# Designing a minibinder against a hemerythrin-like domain-containing protein

The target is a hemerythrin-like domain-containing protein from Gammaproteobacteria.

Target sequence: MKRFLTWRDDWYLGIDEIDQQHLHLVELVNQVADSVMRQNSESNDDGAAMRLVLQLQEETRQHFRDEEAFMRNHEYPQVSSHHREHALLQAELSDLIREIEEGKRRLDIETLTSLKYWLIDHVIDSDMDIARYMNSR

Starting binder sequence: MIDVEKVYKRLKKREDEEGESAEAIAREFMEYVKNKGISFKKVYIKVKKLARLKYPDSKLMRTMIFVSRVAKYKAIENGEYKYLQ

Computed backbone of the complex, before any changes:
Amino acid sequence: MKRFLTWRDDWYLGIDEIDQQHLHLVELVNQVADSVMRQNSESNDDGAAMRLVLQLQEETRQHFRDEEAFMRNHEYPQVSSHHREHALLQAELSDLIREIEEGKRRLDIETLTSLKYWLIDHVIDSDMDIARYMNSR
Amino acid sequence: MIDVEKVYKRLKKREDEEGESAEAIAREFMEYVKNKGISFKKVYIKVKKLARLKYPDSKLMRTMIFVSRVAKYKAIENGEYKYLQ
Repeated sequence: MKRFLTWRDDWYLGIDEIDQQHLHLVELVNQVADSVMRQNSESNDDGAAMRLVLQLQEETRQHFRDEEAFMRNHEYPQVSSHHREHALLQAELSDLIREIEEGKRRLDIETLTSLKYWLIDHVIDSDMDIARYMNSR
Repeated sequence: MIDVEKVYKRLKKREDEEGESAEAIAREFMEYVKNKGISFKKVYIKVKKLARLKYPDSKLMRTMIFVSRVAKYKAIENGEYKYLQ
């Protein structure tokens, strides 16, 4: 079955805990997309999609904490830079949520696409540097 | 290539003085980038660096990250390599 965000094998870092957390966040993004599509099909806004976005926000926050702890435990030299990346990503998602709550943004396909790329950018570009460091030791 | 920080400061004045939304301003910025044939990838990299190092609390800068990221990944998916140079 084709999902809104399909996992790619070249996204694996080779770090089991982090990879499982990334897979879980991808599943959450897909659950948001599924809920939005069901909501449109049934003409029924029961708040399920927004609850999933809030769940994504909280679980992303926990994932970032866990990832930073991993980086510190392995003495990753760029931990401060990575933390600043995480802070920006969290602020972006908070802006998105507030805009939806204020009625300035709809939770629609355009917003879902933005959320997809928001997650992909973290998984592909930012976290691959961690894997490269771990492999070079 | 444009001076992204100079453009940002001008756009920030508009947001502050005229009350325009960060979303509208950022979308206009990306239309300008597109119309000038400027690399989405290079713009995204520069905006993200400025936000991280100089403007970490700017909603306009975060919004510019968001729209330029979307533009970059859409260009990748569509094979629009002229915007990725």

All structures here are modelled, and every effect on binding is a computed estimate that no experiment has tested.

## Arginines on binder helices 2 and 4

Problem 1. The binder's R27, on helix 2, forms a salt bridge with target E110. How does R27M compare in affinity with the starting design, our first incumbent?

Solution. It is predicted to fall far short. The variant has no reliable placement on the target. Methionine is long but uncharged, so losing the salt bridge is the likely cause.

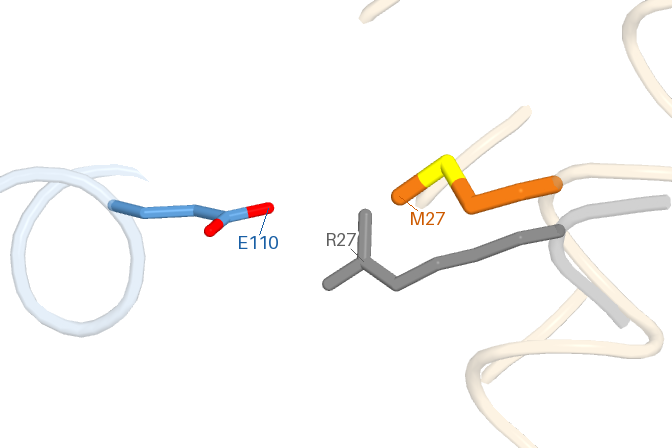
R27M beside target E110, with the old side chain gray, the new one orange and the target residue blue. The close-ups each come from a single predicted structure, whose polar contacts are dashed; a bond that most other predictions lack is treated as absent in the text.

Problem 2. R27E reverses the charge facing target E110. What does it do to binding?

Solution. It greatly weakens predicted binding, and no convincing complex emerges. Glutamate probably repels the carboxylate that arginine attracts.

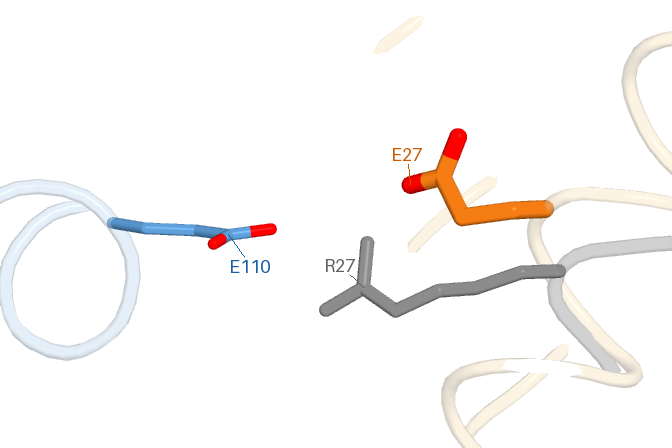
R27E beside target E110.

Problem 3. On helix 4, binder R69 forms salt bridges with target E92 and D121 and rests against Y117, W118 and D121. Does the R69H variant lose affinity?

Solution. Yes, a large loss is predicted, and the binding geometry becomes uncertain. Histidine, short and mostly neutral, seems unable to span the two acids.

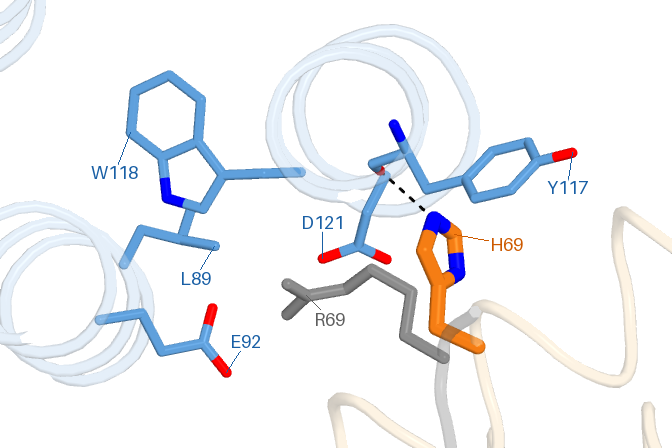
R69H with target L89, E92, Y117, W118 and D121.

## Along the target helix from R84 to E99

Problem 4. Binder L53, on helix 3, makes no consistent contact with the target. Would L53N be preferred over the incumbent?

Solution. Yes, it is predicted to bind better and becomes the incumbent. N53 hydrogen-bonds to target R84, although binder R62 loses its packing against E92, and binder F66 its packing against L96. The amide offers arginine an acceptor that leucine lacks, which may explain the gain.

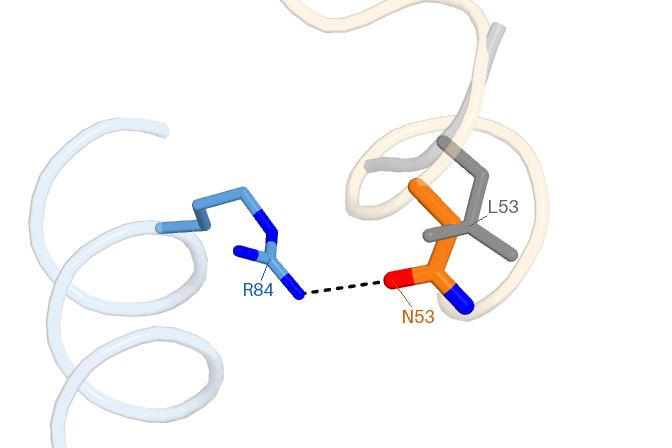
L53N beside target R84.

Problem 5. Binder K59, on helix 4, lies against target D95 and pairs with E99, but sits near the positive R98. How does K59Y affect recognition of the target?

Solution. Predicted recognition improves, so the incumbent is now L53N/K59Y. Y59 lies against D95 and E99 and hydrogen-bonds to E99. Both packing contacts lost in the previous round return, and binder F66 also meets target E92, while binder R52 stops packing against E85. Tyrosine plausibly removes the repulsion from R98 while keeping a polar link to E99.

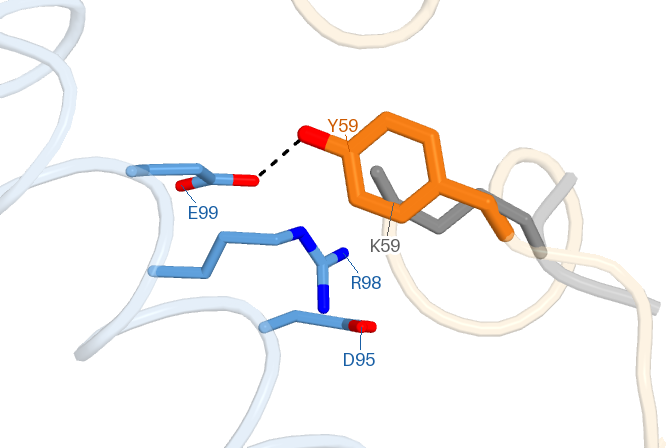
K59Y with target D95, R98 and E99.

## Opposite target E110

Problem 6. R27K puts a different positive side chain at the binder's salt bridge with target E110. Should we expect a boost in binding?

Solution. No, expect a steep decline. K27 makes no lasting contact with the target, though binder R69 gains packing against D121. Charge alone appears insufficient: the bridge may need arginine's reach and its broad guanidinium group.

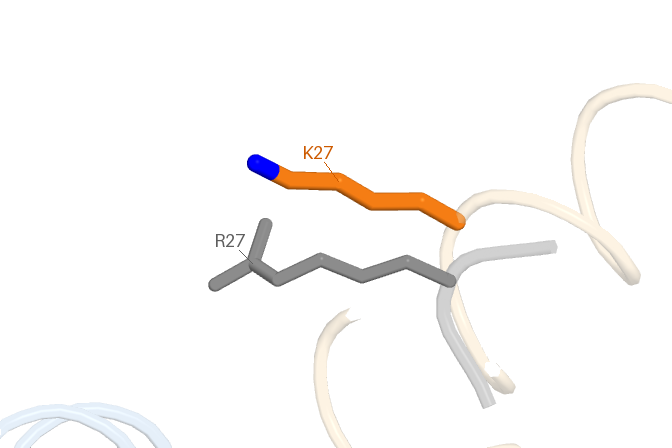
Close-up of R27K on the binder.

Problem 7. R27H replaces the same partner of target E110 with a compact ring. How does its affinity compare with the incumbent's?

Solution. Its computed affinity is much lower. H27 only grazes E110. Binder R69 again gains packing against D121, but binder K48 and A51 lose theirs against E85 and L88, and binder R62 is no longer near R98. Histidine probably lacks both the length and the charge to hold E110.

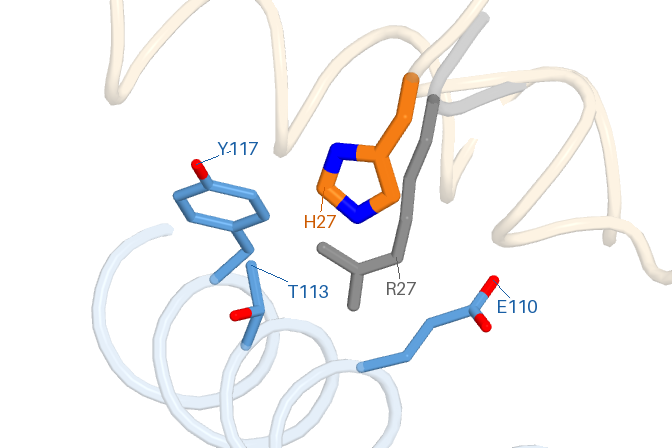
R27H with target E110, T113 and Y117.

## Around target L88, Y117 and D121

Problem 8. Binder Y73, on helix 4, nestles against target Y117, I120 and D121 and hydrogen-bonds to D121. What does Y73E do to binding?

Solution. It sharply weakens modelled binding, leaving no dependable bound arrangement. The likely cost is twofold: an aromatic surface disappears, and a negative charge arrives beside D121.

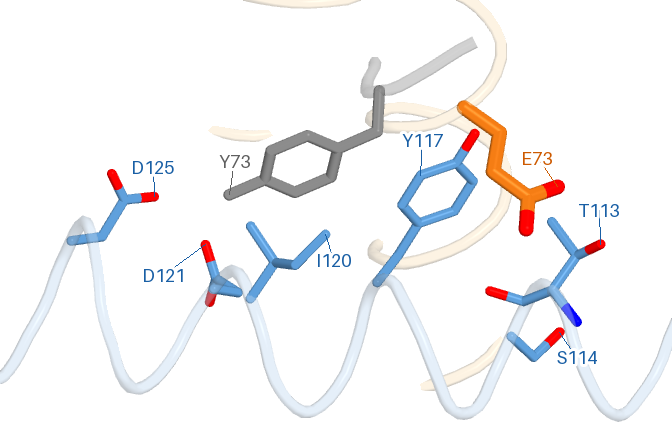
Y73E among target residues including Y117, I120 and D121.

Problem 9. Binder K48, on helix 3, leans on target E85 and forms salt bridges with E85 and D121. Does K48H cost affinity?

Solution. Yes, predicted affinity drops heavily. H48 finds no stable partner, and binder Y44, Y59 and R62 lose packing against target D121, E99 and E92, respectively. A new salt bridge from binder E23 to target R105 apparently cannot compensate. This acidic patch seems to need a long, positive side chain.

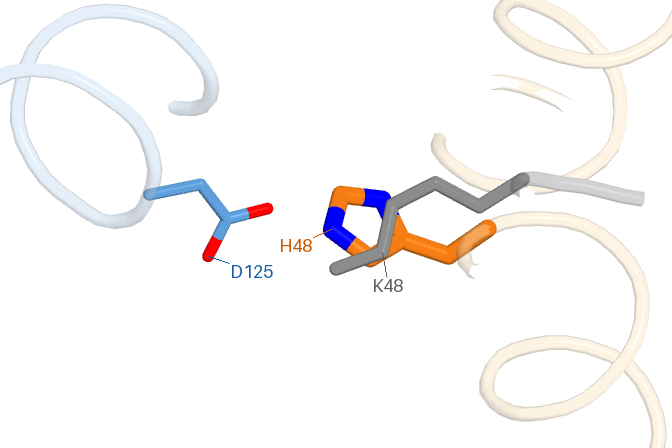
K48H with target D125.

Problem 10. Binder A51, also on helix 3, touches target L88. Would A51M be preferred for engaging the target?

Solution. No, the incumbent is predicted to bind far better. The variant cannot be placed with confidence. Alanine may fit a gap too tight for methionine, even though both are nonpolar like L88.

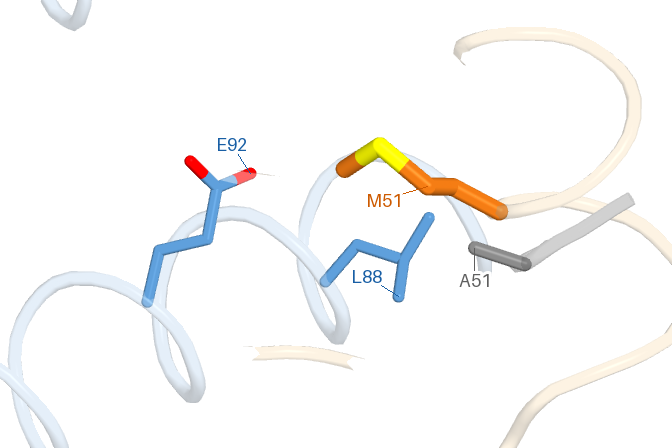
A51M with target L88 and E92.

Problem 11. In the incumbent, K74 on binder helix 4 rests against target Y117. What is the effect of K74E on recognition?

Solution. Predicted recognition suffers badly, with no trustworthy complex to inspect. Glutamate has a shorter hydrocarbon stem to lay against the ring, and its charge may be unwelcome on this largely acidic target face.

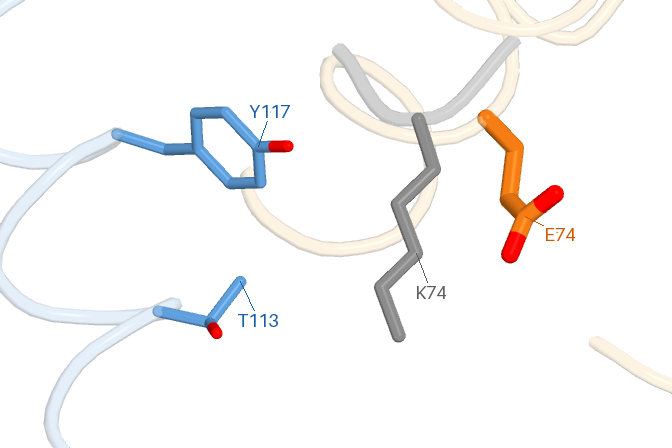
K74E with target T113 and Y117.

Problem 12. This round applies R69H to L53N/K59Y, where binder R69 bridges target E92 and D121 and touches Y117 and W118. Should we expect it to boost binding?

Solution. No, a large decline is expected, again without a well-defined complex. The apparent need for arginine's reach and charge persists in this background.

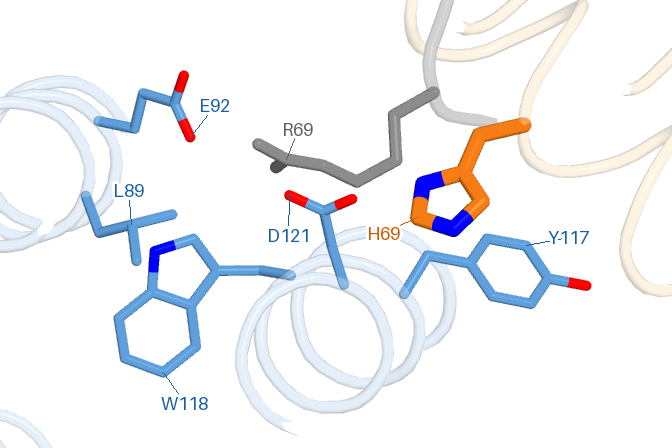
R69H amid target L89, E92, Y117, W118 and D121.

Problem 13. Binder E77, on helix 4, forms a salt bridge with target K116 and both touches and hydrogen-bonds to Y117. How does E77R measure up to the incumbent?

Solution. It trails far behind in predicted affinity, and its position on the target is unresolved. Arginine probably turns attraction to K116 into repulsion. Local charge can matter more than the overall acidity of a surface.

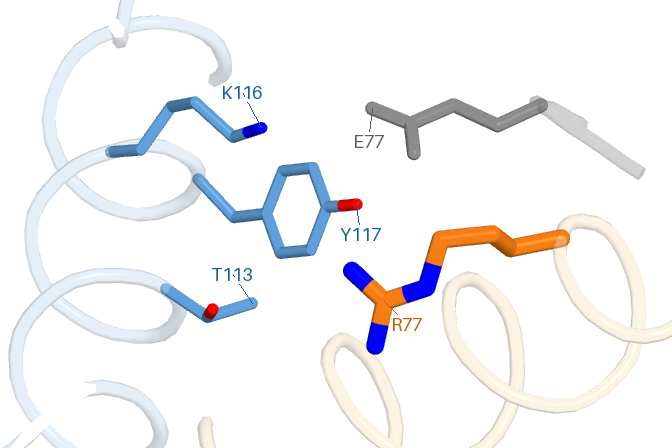
E77R with target T113, K116 and Y117.

## The packing face of binder helix 4

Problem 14. Binder F66 sits against target E92, L96, S114 and W118. What does F66R do to binding?

Solution. It strengthens predicted binding, making L53N/K59Y/F66R the incumbent. R66 keeps the contacts with L96 and S114, gives up E92 and W118, and approaches the positive target R105. These contacts alone do not explain the gain. Elsewhere, binder E23 forms a salt bridge with R105 and binder R69 packs against D121, so the benefit may be indirect.

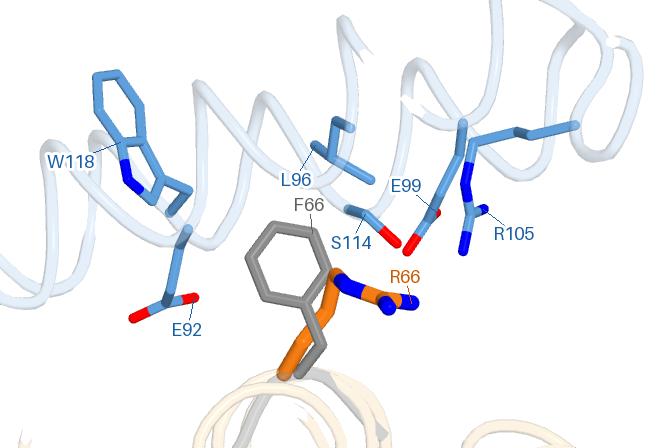
F66R with target E92, L96, E99, R105, S114 and W118.

Problem 15. K74F puts an aromatic ring where the binder's lysine touches target Y117. Does this variant lose affinity?

Solution. Yes, the computed loss is large. F74 keeps no regular contact with the target, the binder shifts, and its K48 and R66 lose packing against E85 and L96. Together with K74E, this suggests that lysine's flexible stem, its positive charge or both are important here.

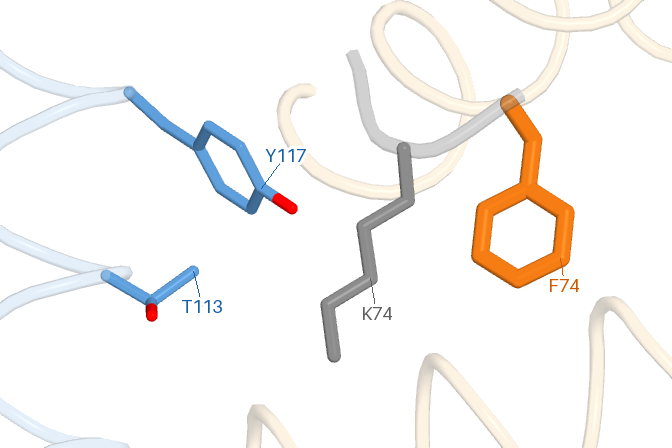
K74F with target T113 and Y117.

Problem 16. Y73F removes the hydroxyl from the binder tyrosine that contacts target Y117 and I120 and hydrogen-bonds to D121. Would it be preferred over the incumbent?

Solution. No, the two are predicted to bind about equally, and the incumbent stays. F73 loses the hydrogen bond but still lies against Y117, I120 and D121, and also reaches target I124. Read alongside Y73E, this suggests that the ring matters more than the hydroxyl.

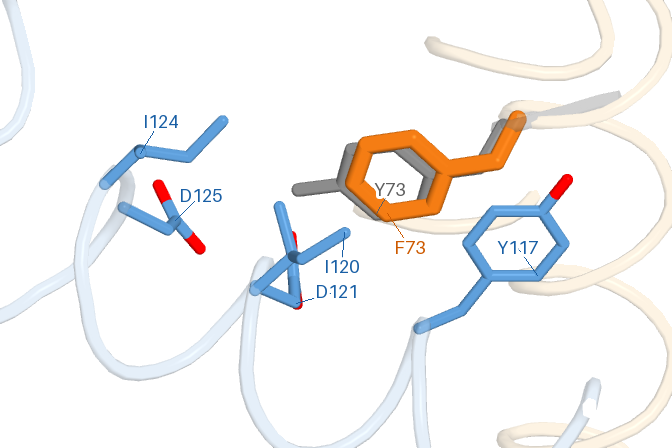
Y73F with target Y117, I120, D121, I124 and D125.

Problem 17. Binder R62 runs along target L88, A91 and E92 and forms a salt bridge with D95, close to the positive R98. How does R62M affect recognition?

Solution. Modelled recognition suffers greatly. M62 retains L88 and A91 but loses E92 and D95, while binder R66 and R69 lose packing against L96 and D121. The salt bridge seems to be worth more than any relief from R98.

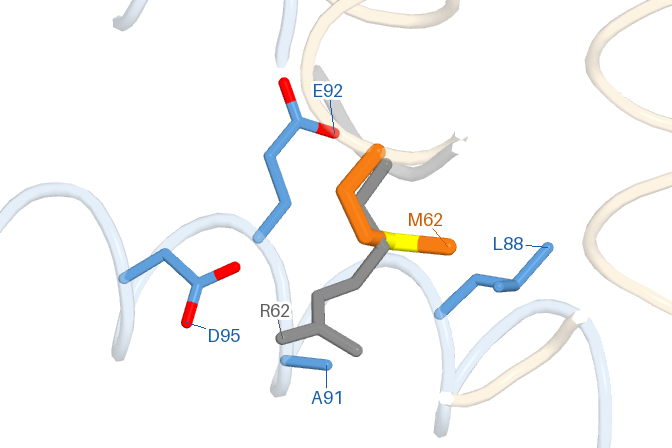
R62M with target L88, A91, E92 and D95.

## The whole interface

The best design is L53N/K59Y/F66R, which is predicted to bind far better than the start.

Final binder sequence: MIDVEKVYKRLKKREDEEGESAEAIAREFMEYVKNKGISFKKVYIKVKKLARNKYPDSYLMRTMIRVSRVAKYKAIENGEYKYLQ

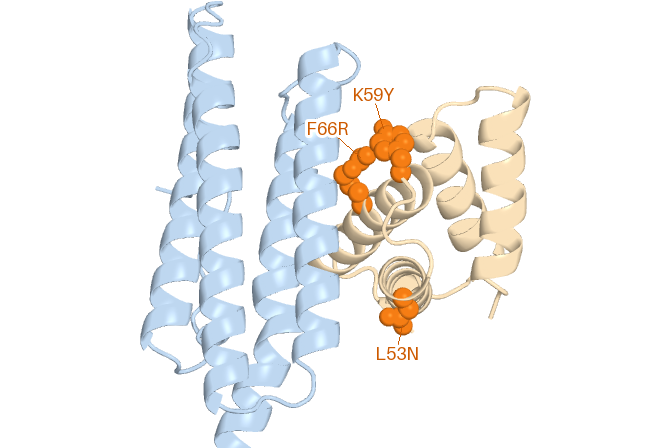
The final complex, with the target pale blue, the binder pale orange and the L53N/K59Y/F66R side chains as orange spheres.

The predictions favor long, positive binder side chains matched to particular target acids: R27 to E110, K48 to E85 and D121, R62 to D95, and R69 to E92 and D121. Around target Y117, they favor an aromatic ring at binder position 73, lysine at 74 and glutamate at 77, which pairs with target K116. Binder position 51, against target L88, appears to need a small side chain.

They also prefer tyrosine at binder position 59, against target D95 and E99, along with asparagine at 53 and arginine at 66. The reasons for the latter two are less certain, since the N53 hydrogen bond is absent from the final model and R66 forms no salt bridge with the target.

The predictions argue against shortening or neutralizing the binder's bridging residues, even with a substitution as mild as R27K. They likewise disfavor extra bulk at 51, an acid at 73 or 74, phenylalanine at 74 and a positive charge facing target K116.